User: The target is the 3-phenylpropionate/trans-cinnamate dioxygenase ferredoxin subunit from an unclassified Sphingobium.

Target sequence: MSYYGSLGSDSDAGGETVRIRVCDAEEVEVGRYRCFSEGKLSFLLCNVKGVVHAIINECTHMKVPLDGGRQFGKDFICPVHGARFDIASGKALAGAAVARLKTFPATIEGGVVVVELPTAAIGRTD

Starting antibody Fv, numbered sequentially along each chain: VH: QVQLVQSGAEVKKPGASVKVSCKASGYTSTFAVIHWVRQAPGQGLEWMGEIIPGFGITNYNEKFNTRVTMTRDTSTSTVYMELSSLRSEDTAVYYCVLSQLNEEGYTVYYWGQGTTVTVSS VL: DIQLTQSPSFLSASVGDRVTITCSASTSIYSVEWYQQKPGKAPKLLIYTTSNLDSGVPSRFSGSGSGTEFTLTISSLQPEDFATYYCHQYNSYPFTFGQGTKLEIK

Folding the sequences together gives this model.
């Protein structure tokens, strides 16, 4: 069962993205993460040593939310089976992790976190 | 302290169903997983499937997929495993097993006492 | 399905011996758990995530390995260590156990 199973599978012919102003950078403290949604896409913003990264809110080992897991520095640990991922790259590191997490470009612009999200993933292709 | 208490032993005839309960307490995570593992007499351990009670998500071993159903009652912190169309080879001890993350982010496991199910004609 | 094959299936040893049990996976996996089981009892977790001792497990137990090969070592066998040992993987569904290694007194 995949809430995100249709992402990028049909109408996203050009791979279009949109830049979304998500939150003030101060809302995501160093070493912490916060969960956000844009349309039907759920994602996490994780602050690693002052750099904010965006990762999909779905564990690749199992289709459960990553929200409720733990951030240990640059690693994110899925709350269900303990799969570990590198936050910046999404690479599977440890535990039951076998596939890379989807990541999204994120920057801080004027004190605001801006992410680049696929329009198909958030449901804007219509 | 995590505790898993299972329902008592069952004796069934071939073709019947059995429903084993597992009351889980002392855990704090909504992401805890309850697995069911069985062990036939003198044999090894066989994973049957899992339920994540906080989400109601189930994943079954394909070997049992048409015969096993796992359900939850969140008000009593209890999960159930039902196995239908019983055969003599289903005679086994059935364990519920809770898994959750420890403080270091590693998965750790806690076992129930086991429920003996005997299928005989 | 990921097959875990333990070697040996049976082992006869004396108190004080060093014992090594191997778990070989049919494909590369990240980690295994090790369990100890005595007759009439539920399995007891010894090692989680390849090398971490569970609370209360004596330091004579250790685990190591990566890829397709994992080991459980008992450095100086004690009378209470005679049991059946299982490795377990949760890398991919269905989760599977090794066939077991029965460790008997010589």
């Amino acid at each position: 069962m995949s809430y995100y199973g249709s992402l990028g599978s049909d109408s996203d012919a050009g791979g279009e993205t949109v830049r979304i102003r998500v939150c003030d950078a101060e809302e995501v403290e160093v070493g912490r993460y916060r969960c956000f949604s844009e349309g039907k896409l759920s994602f996490l913003l994780c602050n690693v040593k002052g750099v904010v990264h965006a990762i999909i809110n779905e564990c690749t080992h199992m289709k459960v939310p990553l929200d409720g897991g733990r951030q240990f520095g640059k690693d994110f640990i899925c709350p269900v089976h303990g799969a570990r991922f590198d936050i910046a790259s999404g690479k599977a590191l440890a535990g039951a992790a076998v596939a890379r997490l989807k990541t999204f470009p994120a920057t801080i612009e004027g004190g605001v976190v801006v992410v680049e999200l696929p329009t198909a993933a958030i449901g804007r292709t219509d | 302290q995590v505790q898993l208490v299972q329902s008592g032993a069952e004796v069934k005839k071939p073709g019947a169903s059995v429903k084993v309960s597992c009351k889980a307490s002392g855990y704090t995570s909504t992401f805890a997983v309850i697995h069911w593992v069985r062990q036939a007499p003198g044999q090894g351990l066989e994973w049957m499937g899992e339920i994540i009670p906080g989400f109601g998500i189930t994943n079954y071993n394909e070997k049992f997929n048409t015969r096993v159903t796992m359900t939850r009652d969140t008000s009593t912190s209890t999960v159930y495993m039902e196995l239908s169309s019983l055969r003599s080879e289903d005679t086994a001890v059935y364990y519920c097993v809770l898994s959750q993350l420890n403080e270091e982010g590693y998965t750790v496991y806690y076992w129930g006492q086991g429920t003996t199910v005997t299928v005989s004609s | 399905d990921i097959q875990l094959t333990q070697s040996p299936s049976f082992l006869s040893a004396s108190v004080g011996d060093r014992v090594t049990i191997t778990c070989s996976a049919s494909t590369s996996i990240y980690s295994v758990e090790w369990y100890q089981q005595k007759p009439g009892k539920a399995p007891k977790l010894l090692i989680y995530t390849t090398s971490n001792l569970d609370s209360g497990v004596p330091s004579r137990f250790s685990g190591s390995g990566s890829g397709t090969e994992f080991t459980l070592t008992i450095s100086s066998l004690q009378p209470e260590d005679f049991a059946t040992y299982y490795c377990h993987q949760y890398n991919s569904y269905p989760f599977t156990f090794g066939q077991g290694t029965k460790l008997e007194i010589k």

Model: The structures and changes in binding described here are all computed predictions, not measurements.

User: Compared with the starting design, does the version with VH E50L and VL Y30T bind better?

Model: No, predicted binding declines. VH E50 hydrogen-bonds to target H81, and VL Y30 rests against target A94 and G95. Leucine cannot make that hydrogen bond, which may matter, but the new design has no reliable pose and neither substitution can be blamed alone. The starting design remains the incumbent.

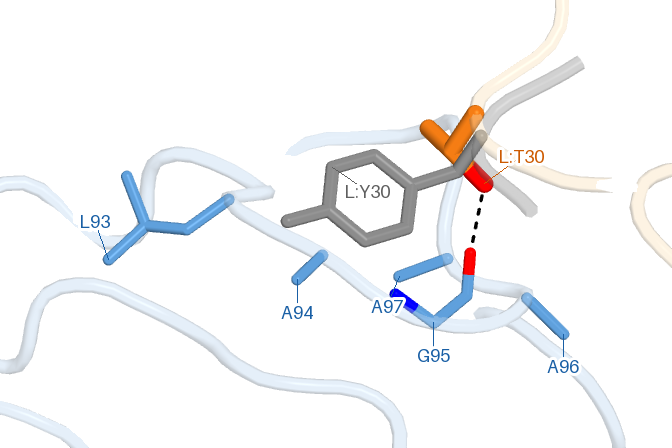
VL Y30T, with the old side chain in gray, the new one in orange and target residues L93 to A97 in blue. Only one of the repeated predictions is pictured each time, with dashes for its possible hydrogen bonds; a bond that most other predictions lack is treated as absent in the text.

User: Would VH E103P tighten or loosen the grip on the target?

Model: Neither, according to the prediction. VH E103, in CDR-H3, makes a backbone hydrogen bond to target R70, whereas proline only grazes target R70 and F72. The contacts do not explain why losing the bond costs so little. The incumbent keeps its glutamate.

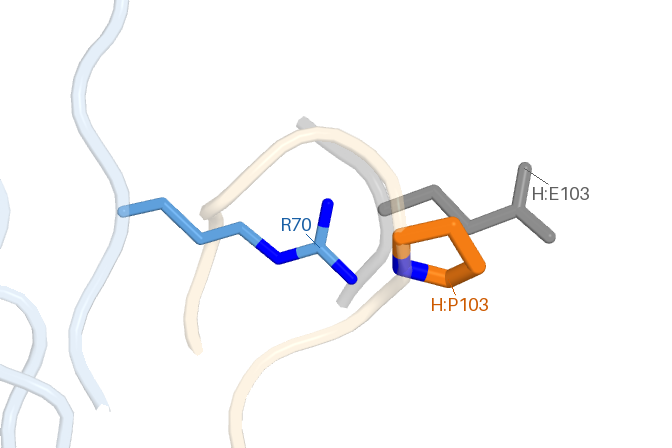
VH E103P beside target R70.

User: Rate VL F95D: helps, hurts, or neutral?

Model: It hurts predicted binding. VL F95, in CDR-L3, lies against target H61 and H81, and with aspartate there the binder cannot be placed with confidence. A short, charged side chain probably cannot replace the broad ring that these histidines meet. The incumbent stands.

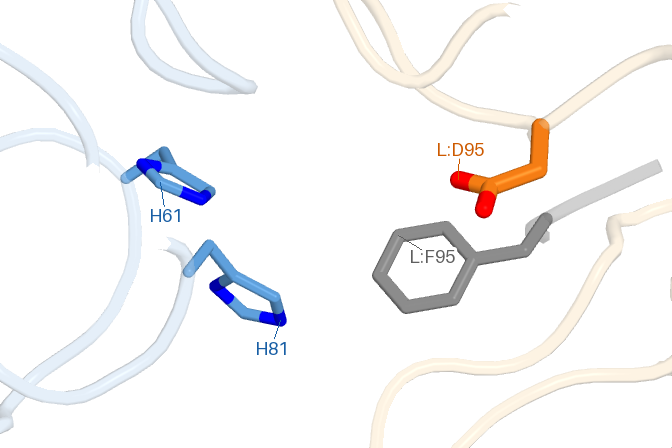
VL F95D with target H61 and H81.

User: Say whether VH T107L raises binding.

Model: It does, in the model. VH T107, in CDR-H3, hydrogen-bonds to the backbone of target H81, and leucine trades that bond for packing against the same residue. This suggests that nonpolar bulk is worth more here than a small polar group. The design becomes the incumbent.

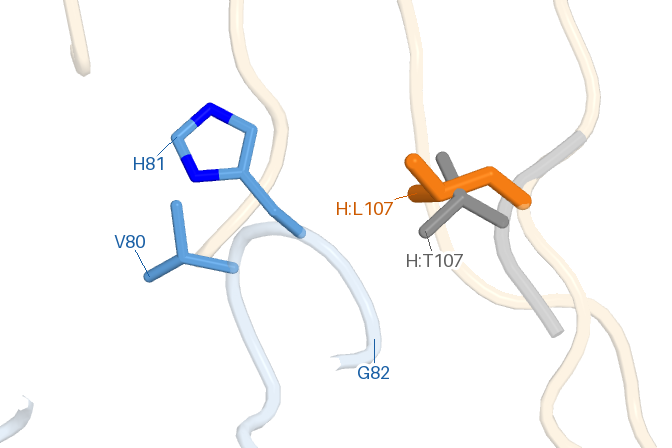
VH T107L with target V80, H81 and G82.

User: Against the incumbent, does VL Y93G improve binding?

Model: No, predicted binding is on a par. VL Y93, in CDR-L3, leans on target M62, while glycine just brushes target H81. Elsewhere, target H81 loses its hydrogen bond to VH E50 and its packing with VL F95, but gains a hydrogen bond to VL Y90, which may partly compensate. The substitution is not kept.

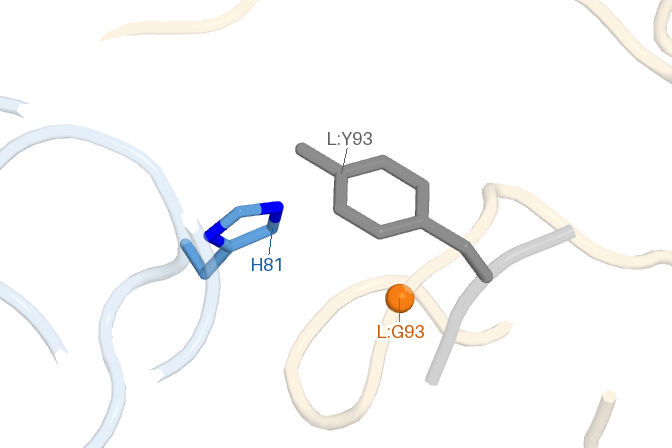
VL Y93G near target H81, with the old binder laid onto the new pose.

User: Would VH V33M together with VH E50Y tighten or loosen the grip?

Model: Loosen it greatly, the prediction says. VH V33, in CDR-H1, lightly touches target V80 and H81, and VH E50, in CDR-H2, hydrogen-bonds to that histidine. No dependable pose emerges for the pair. The larger side chains may crowd this spot or disrupt the bond, though their effects cannot be separated. Both are dropped.

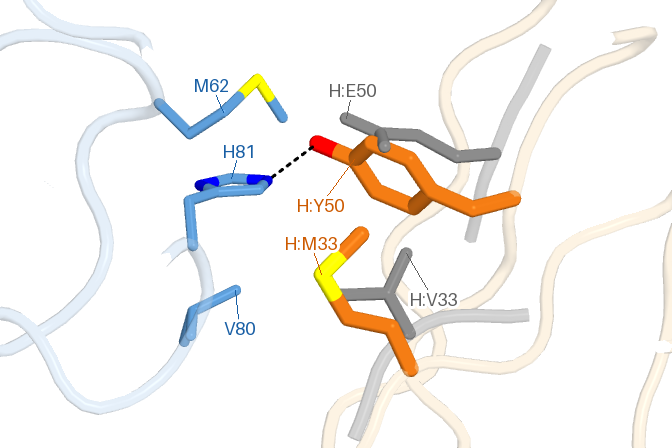
VH E50Y and VH V33M with target M62, V80 and H81.

User: Does pairing VH N102D with VH G105A help, hurt, or make no difference?

Model: It comes out neutral for predicted binding. In CDR-H3, VH N102 has no lasting contact, and aspartate only just reaches target R70. VH G105 skims target R70 and I77, while alanine settles against target F72 and I77. The added contact brings no clear net gain, so the incumbent is unchanged.

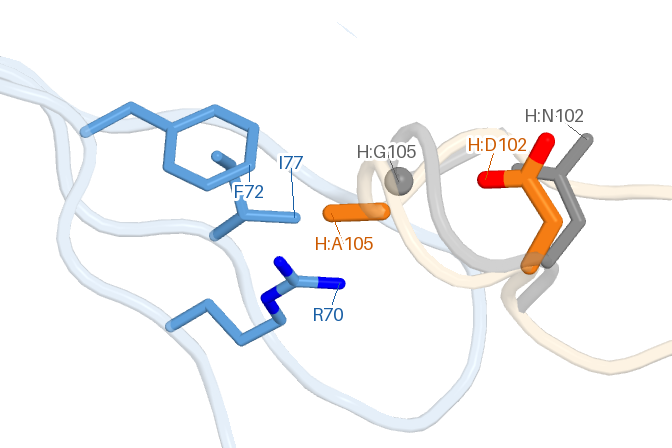
VH G105A and VH N102D with target R70, F72 and I77.

User: Do VH L101A and VL Y93F together raise binding?

Model: They don't; they lower predicted binding sharply. In the incumbent, VH L101 in CDR-H3 sits against target P79, and VL Y93 against target M62. The new design's placement is uncertain. Shortening the leucine plausibly removes useful hydrophobic packing, but the tyrosine loses its hydroxyl at the same time, so the cause is not isolated. Neither is carried forward.

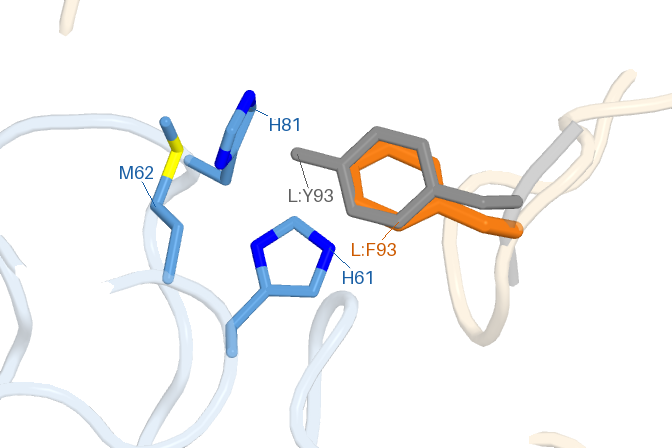
VL Y93F with target H61, M62 and H81.

User: Is binding better than the incumbent's with VH T30R and VL Y90L?

Model: Yes, predicted binding improves. VH T30, in CDR-H1, has no stable contact, whereas arginine just reaches target D67. VL Y90, in CDR-L3, grazes target H81, G95 and A96, and leucine keeps a light touch on target H81 and A96. VH L101 also gains packing against target I77. Charge attraction or a better seating of CDR-H3 could contribute, but the credit belongs to the pair. Both enter the incumbent.

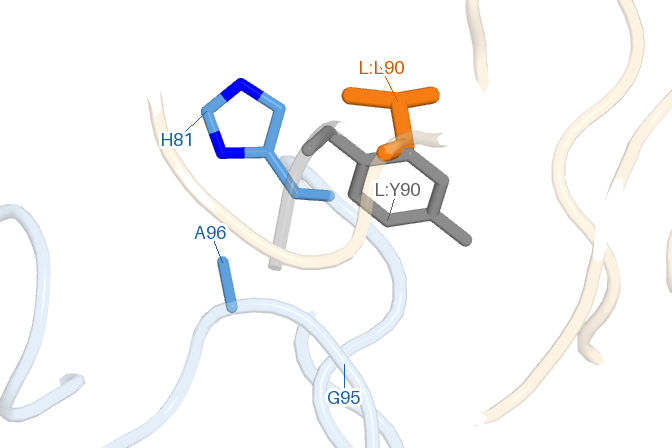
VL Y90L with target H81, G95 and A96.

User: Would VL Y93N make the grip tighter or looser?

Model: Tighter, as modelled. In the current incumbent VL Y93 rests on target H61, while asparagine makes no persistent contact with the target. The ring appears dispensable, as the glycine design also suggests, but the contacts do not explain the gain. This design takes over as the incumbent.

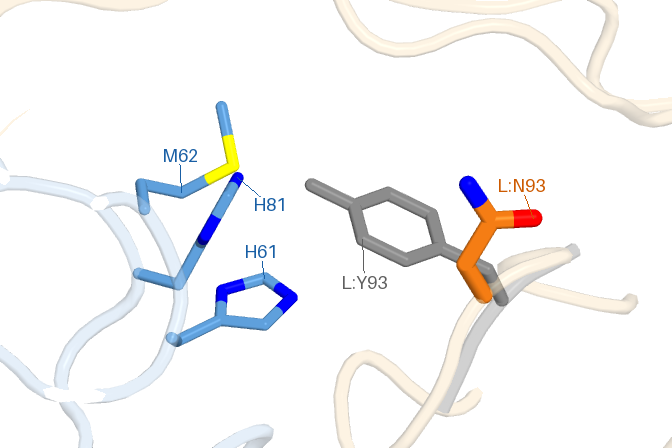
VL Y93N with target H61, M62 and H81.

User: How does VH F31A rate: helpful, harmful, or neutral?

Model: Helpful for predicted binding. VH F31, in CDR-H1, covers target P65, G68 and P79, and alanine retains target G68 and P79. Meanwhile VH R30 forms a salt bridge with target D67, VH I52 meets target V64, and VH I57 meets target P65. Removing the bulky ring may let these residues settle closer to the target. The alanine is carried forward.

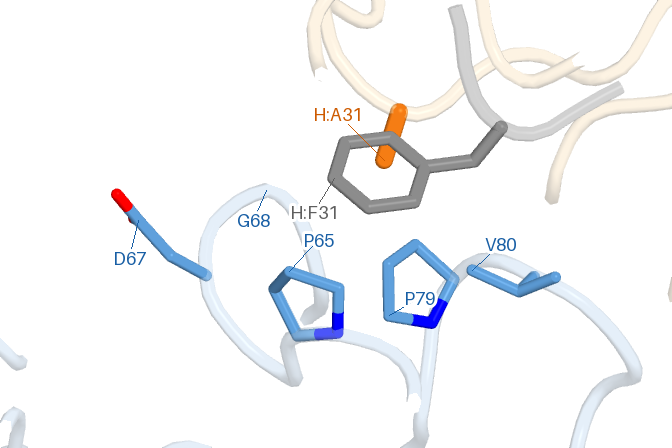
VH F31A with target P65, D67, G68, P79 and V80.

User: Say whether VH A31Y with VL Y30L raises binding.

Model: It doesn't; computed binding falls. Like the alanine, VH Y31 contacts target G68 and P79, and it adds packing with target V64 and P65 and hydrogen bonds to target D67 and the backbone of target G68. VH F55 also gains target V64. However, the VH R30 salt bridge disappears, along with the contacts of VH I52 with target V64 and VH I57 with target P65. VL L30 keeps target A94 but loses target G95.

The large ring may displace more useful interactions than it adds, although the VL substitution could share the blame. The incumbent holds.

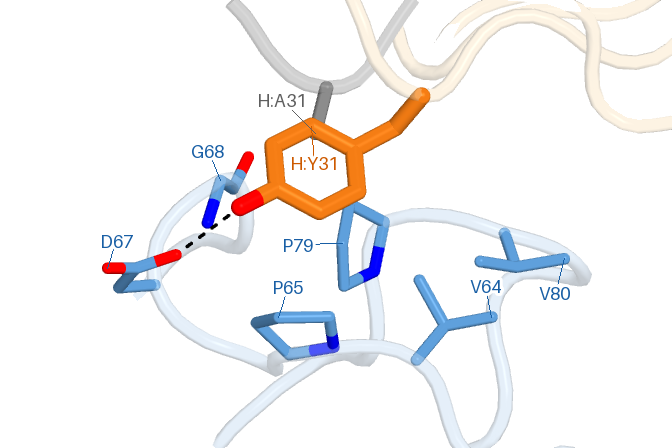
VH A31Y with target V64, P65, D67, G68, P79 and V80.

User: Does the VH L101D version bind better than the incumbent?

Model: No, predicted binding drops steeply. VH L101 nestles against target R70, I77 and P79, and the aspartate design yields no trustworthy pose. Despite the nearby arginine, this patch seems to need a hydrophobic partner, and burying a carboxylate is generally costly. That reading also fits the design containing VH L101A. Leucine stays.

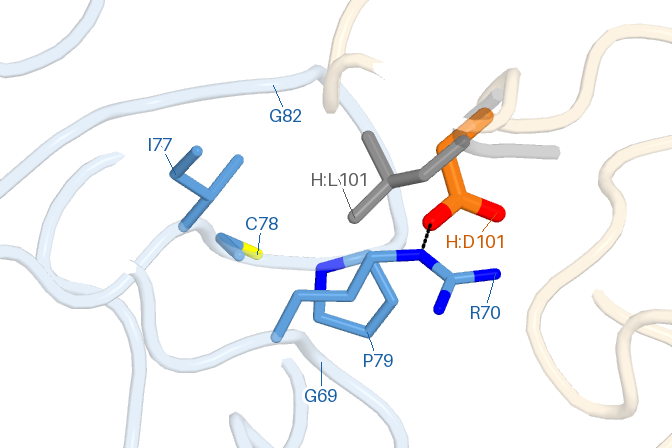
VH L101D with target residues including R70, I77 and P79.

User: Would VH A31V plus VL Y30A tighten or loosen the hold?

Model: The pair is expected to tighten it. VH A31 contacts target G68 and P79, while valine keeps only the proline. In CDR-L1, VL Y30 lies against target A94 and G95, while alanine keeps only the glycine. Valine may fit more snugly without a ring's bulk, but the contacts do not account for the gain or show which substitution supplies it. Both join the incumbent.

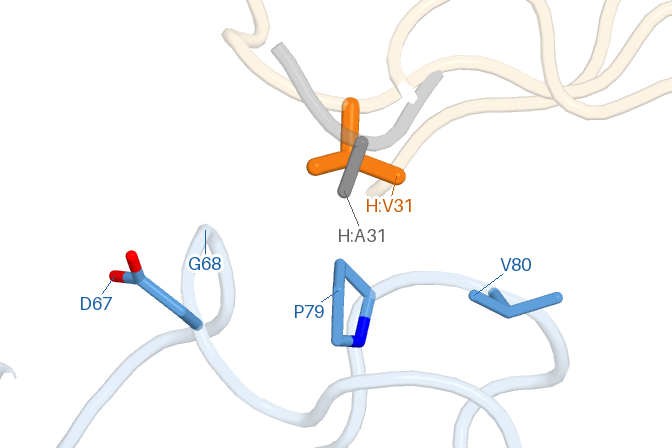
VH A31V with target D67, G68, P79 and V80.

User: Rate VL F95L: does it help, hurt, or do neither?

Model: It hurts predicted binding badly. VL F95 presses against target M62 and H81, whereas leucine holds no consistent contact. The backbone hydrogen bond between VH E103 and target R70 is lost too. Since aspartate also does worse here, the position probably needs the reach and flat face of the ring, beyond hydrophobicity alone. The incumbent retains phenylalanine.

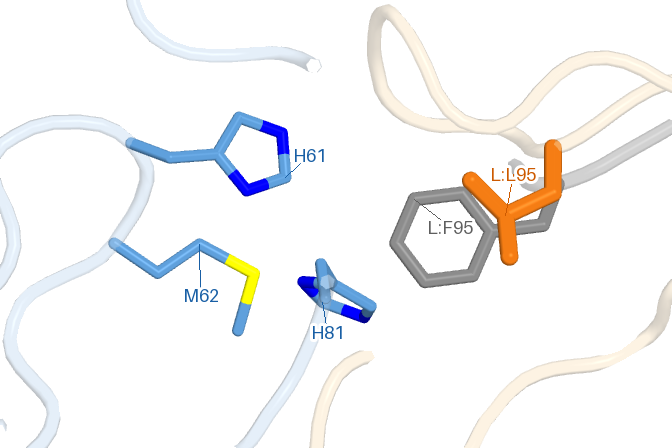
VL F95L with target H61, M62 and H81.

User: Does VL S92A raise binding?

Model: It doesn't; modelled binding is flat. Serine and alanine at this CDR-L3 position both make only glancing contact with target H61, so the hydroxyl seems to contribute little. The substitution is not adopted.

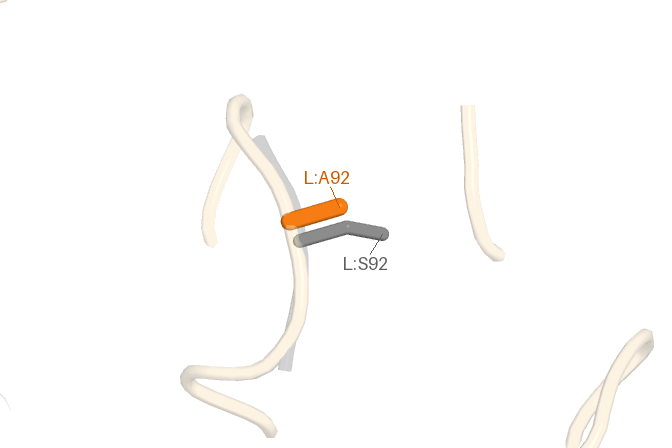
VL S92A, with no target residue close enough to be drawn.

User: Which design is best overall?

Model: It is the incumbent carrying VH T30R, F31V and T107L with VL Y30A, Y90L and Y93N. It is predicted to bind far better than the starting design, and its interface is modelled with confidence.

Its sequence: VH: QVQLVQSGAEVKKPGASVKVSCKASGYTSRVAVIHWVRQAPGQGLEWMGEIIPGFGITNYNEKFNTRVTMTRDTSTSTVYMELSSLRSEDTAVYYCVLSQLNEEGYLVYYWGQGTTVTVSS VL: DIQLTQSPSFLSASVGDRVTITCSASTSIASVEWYQQKPGKAPKLLIYTTSNLDSGVPSRFSGSGSGTEFTLTISSLQPEDFATYYCHQLNSNPFTFGQGTKLEIK

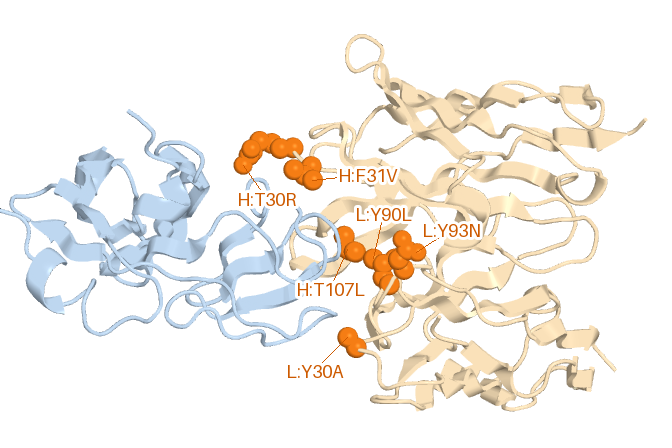
The whole final complex, with the target in pale blue, the binder in pale orange and the side chains that differ from the start as orange spheres.

User: What does this target want from a binder?

Model: The predictions favor hydrophobic packing around target P79, V80 and H81. They prefer leucine at VH 101 against target R70, I77 and P79, leucine at VH 107 against target V80, H81 and G82, and an aromatic ring at VL 95 against target M62 and H81. In the best design, VH V33, I52 and F55 extend this packing across target V80, V64 and P65.

The favored design also has polar anchors. VH E50 hydrogen-bonds to target H81, and VH R30 forms a salt bridge with target D67 and a hydrogen bond to target Y33, although both VH positions are changed only in paired substitutions. Backbone hydrogen bonds link VH E103 to target R70 and VL N91 to target H61.

Smaller side chains are favored elsewhere: alanine or valine at VH 31, asparagine at VL 93 and, on paired evidence only, alanine at VL 30 and leucine at VL 90. The predictions argue against a short or acidic side chain at VH 101, losing the ring at VL 95, enlarging VH 33 and 50 together, and placing a bulky aromatic at VH 31, even when it makes more contacts of its own.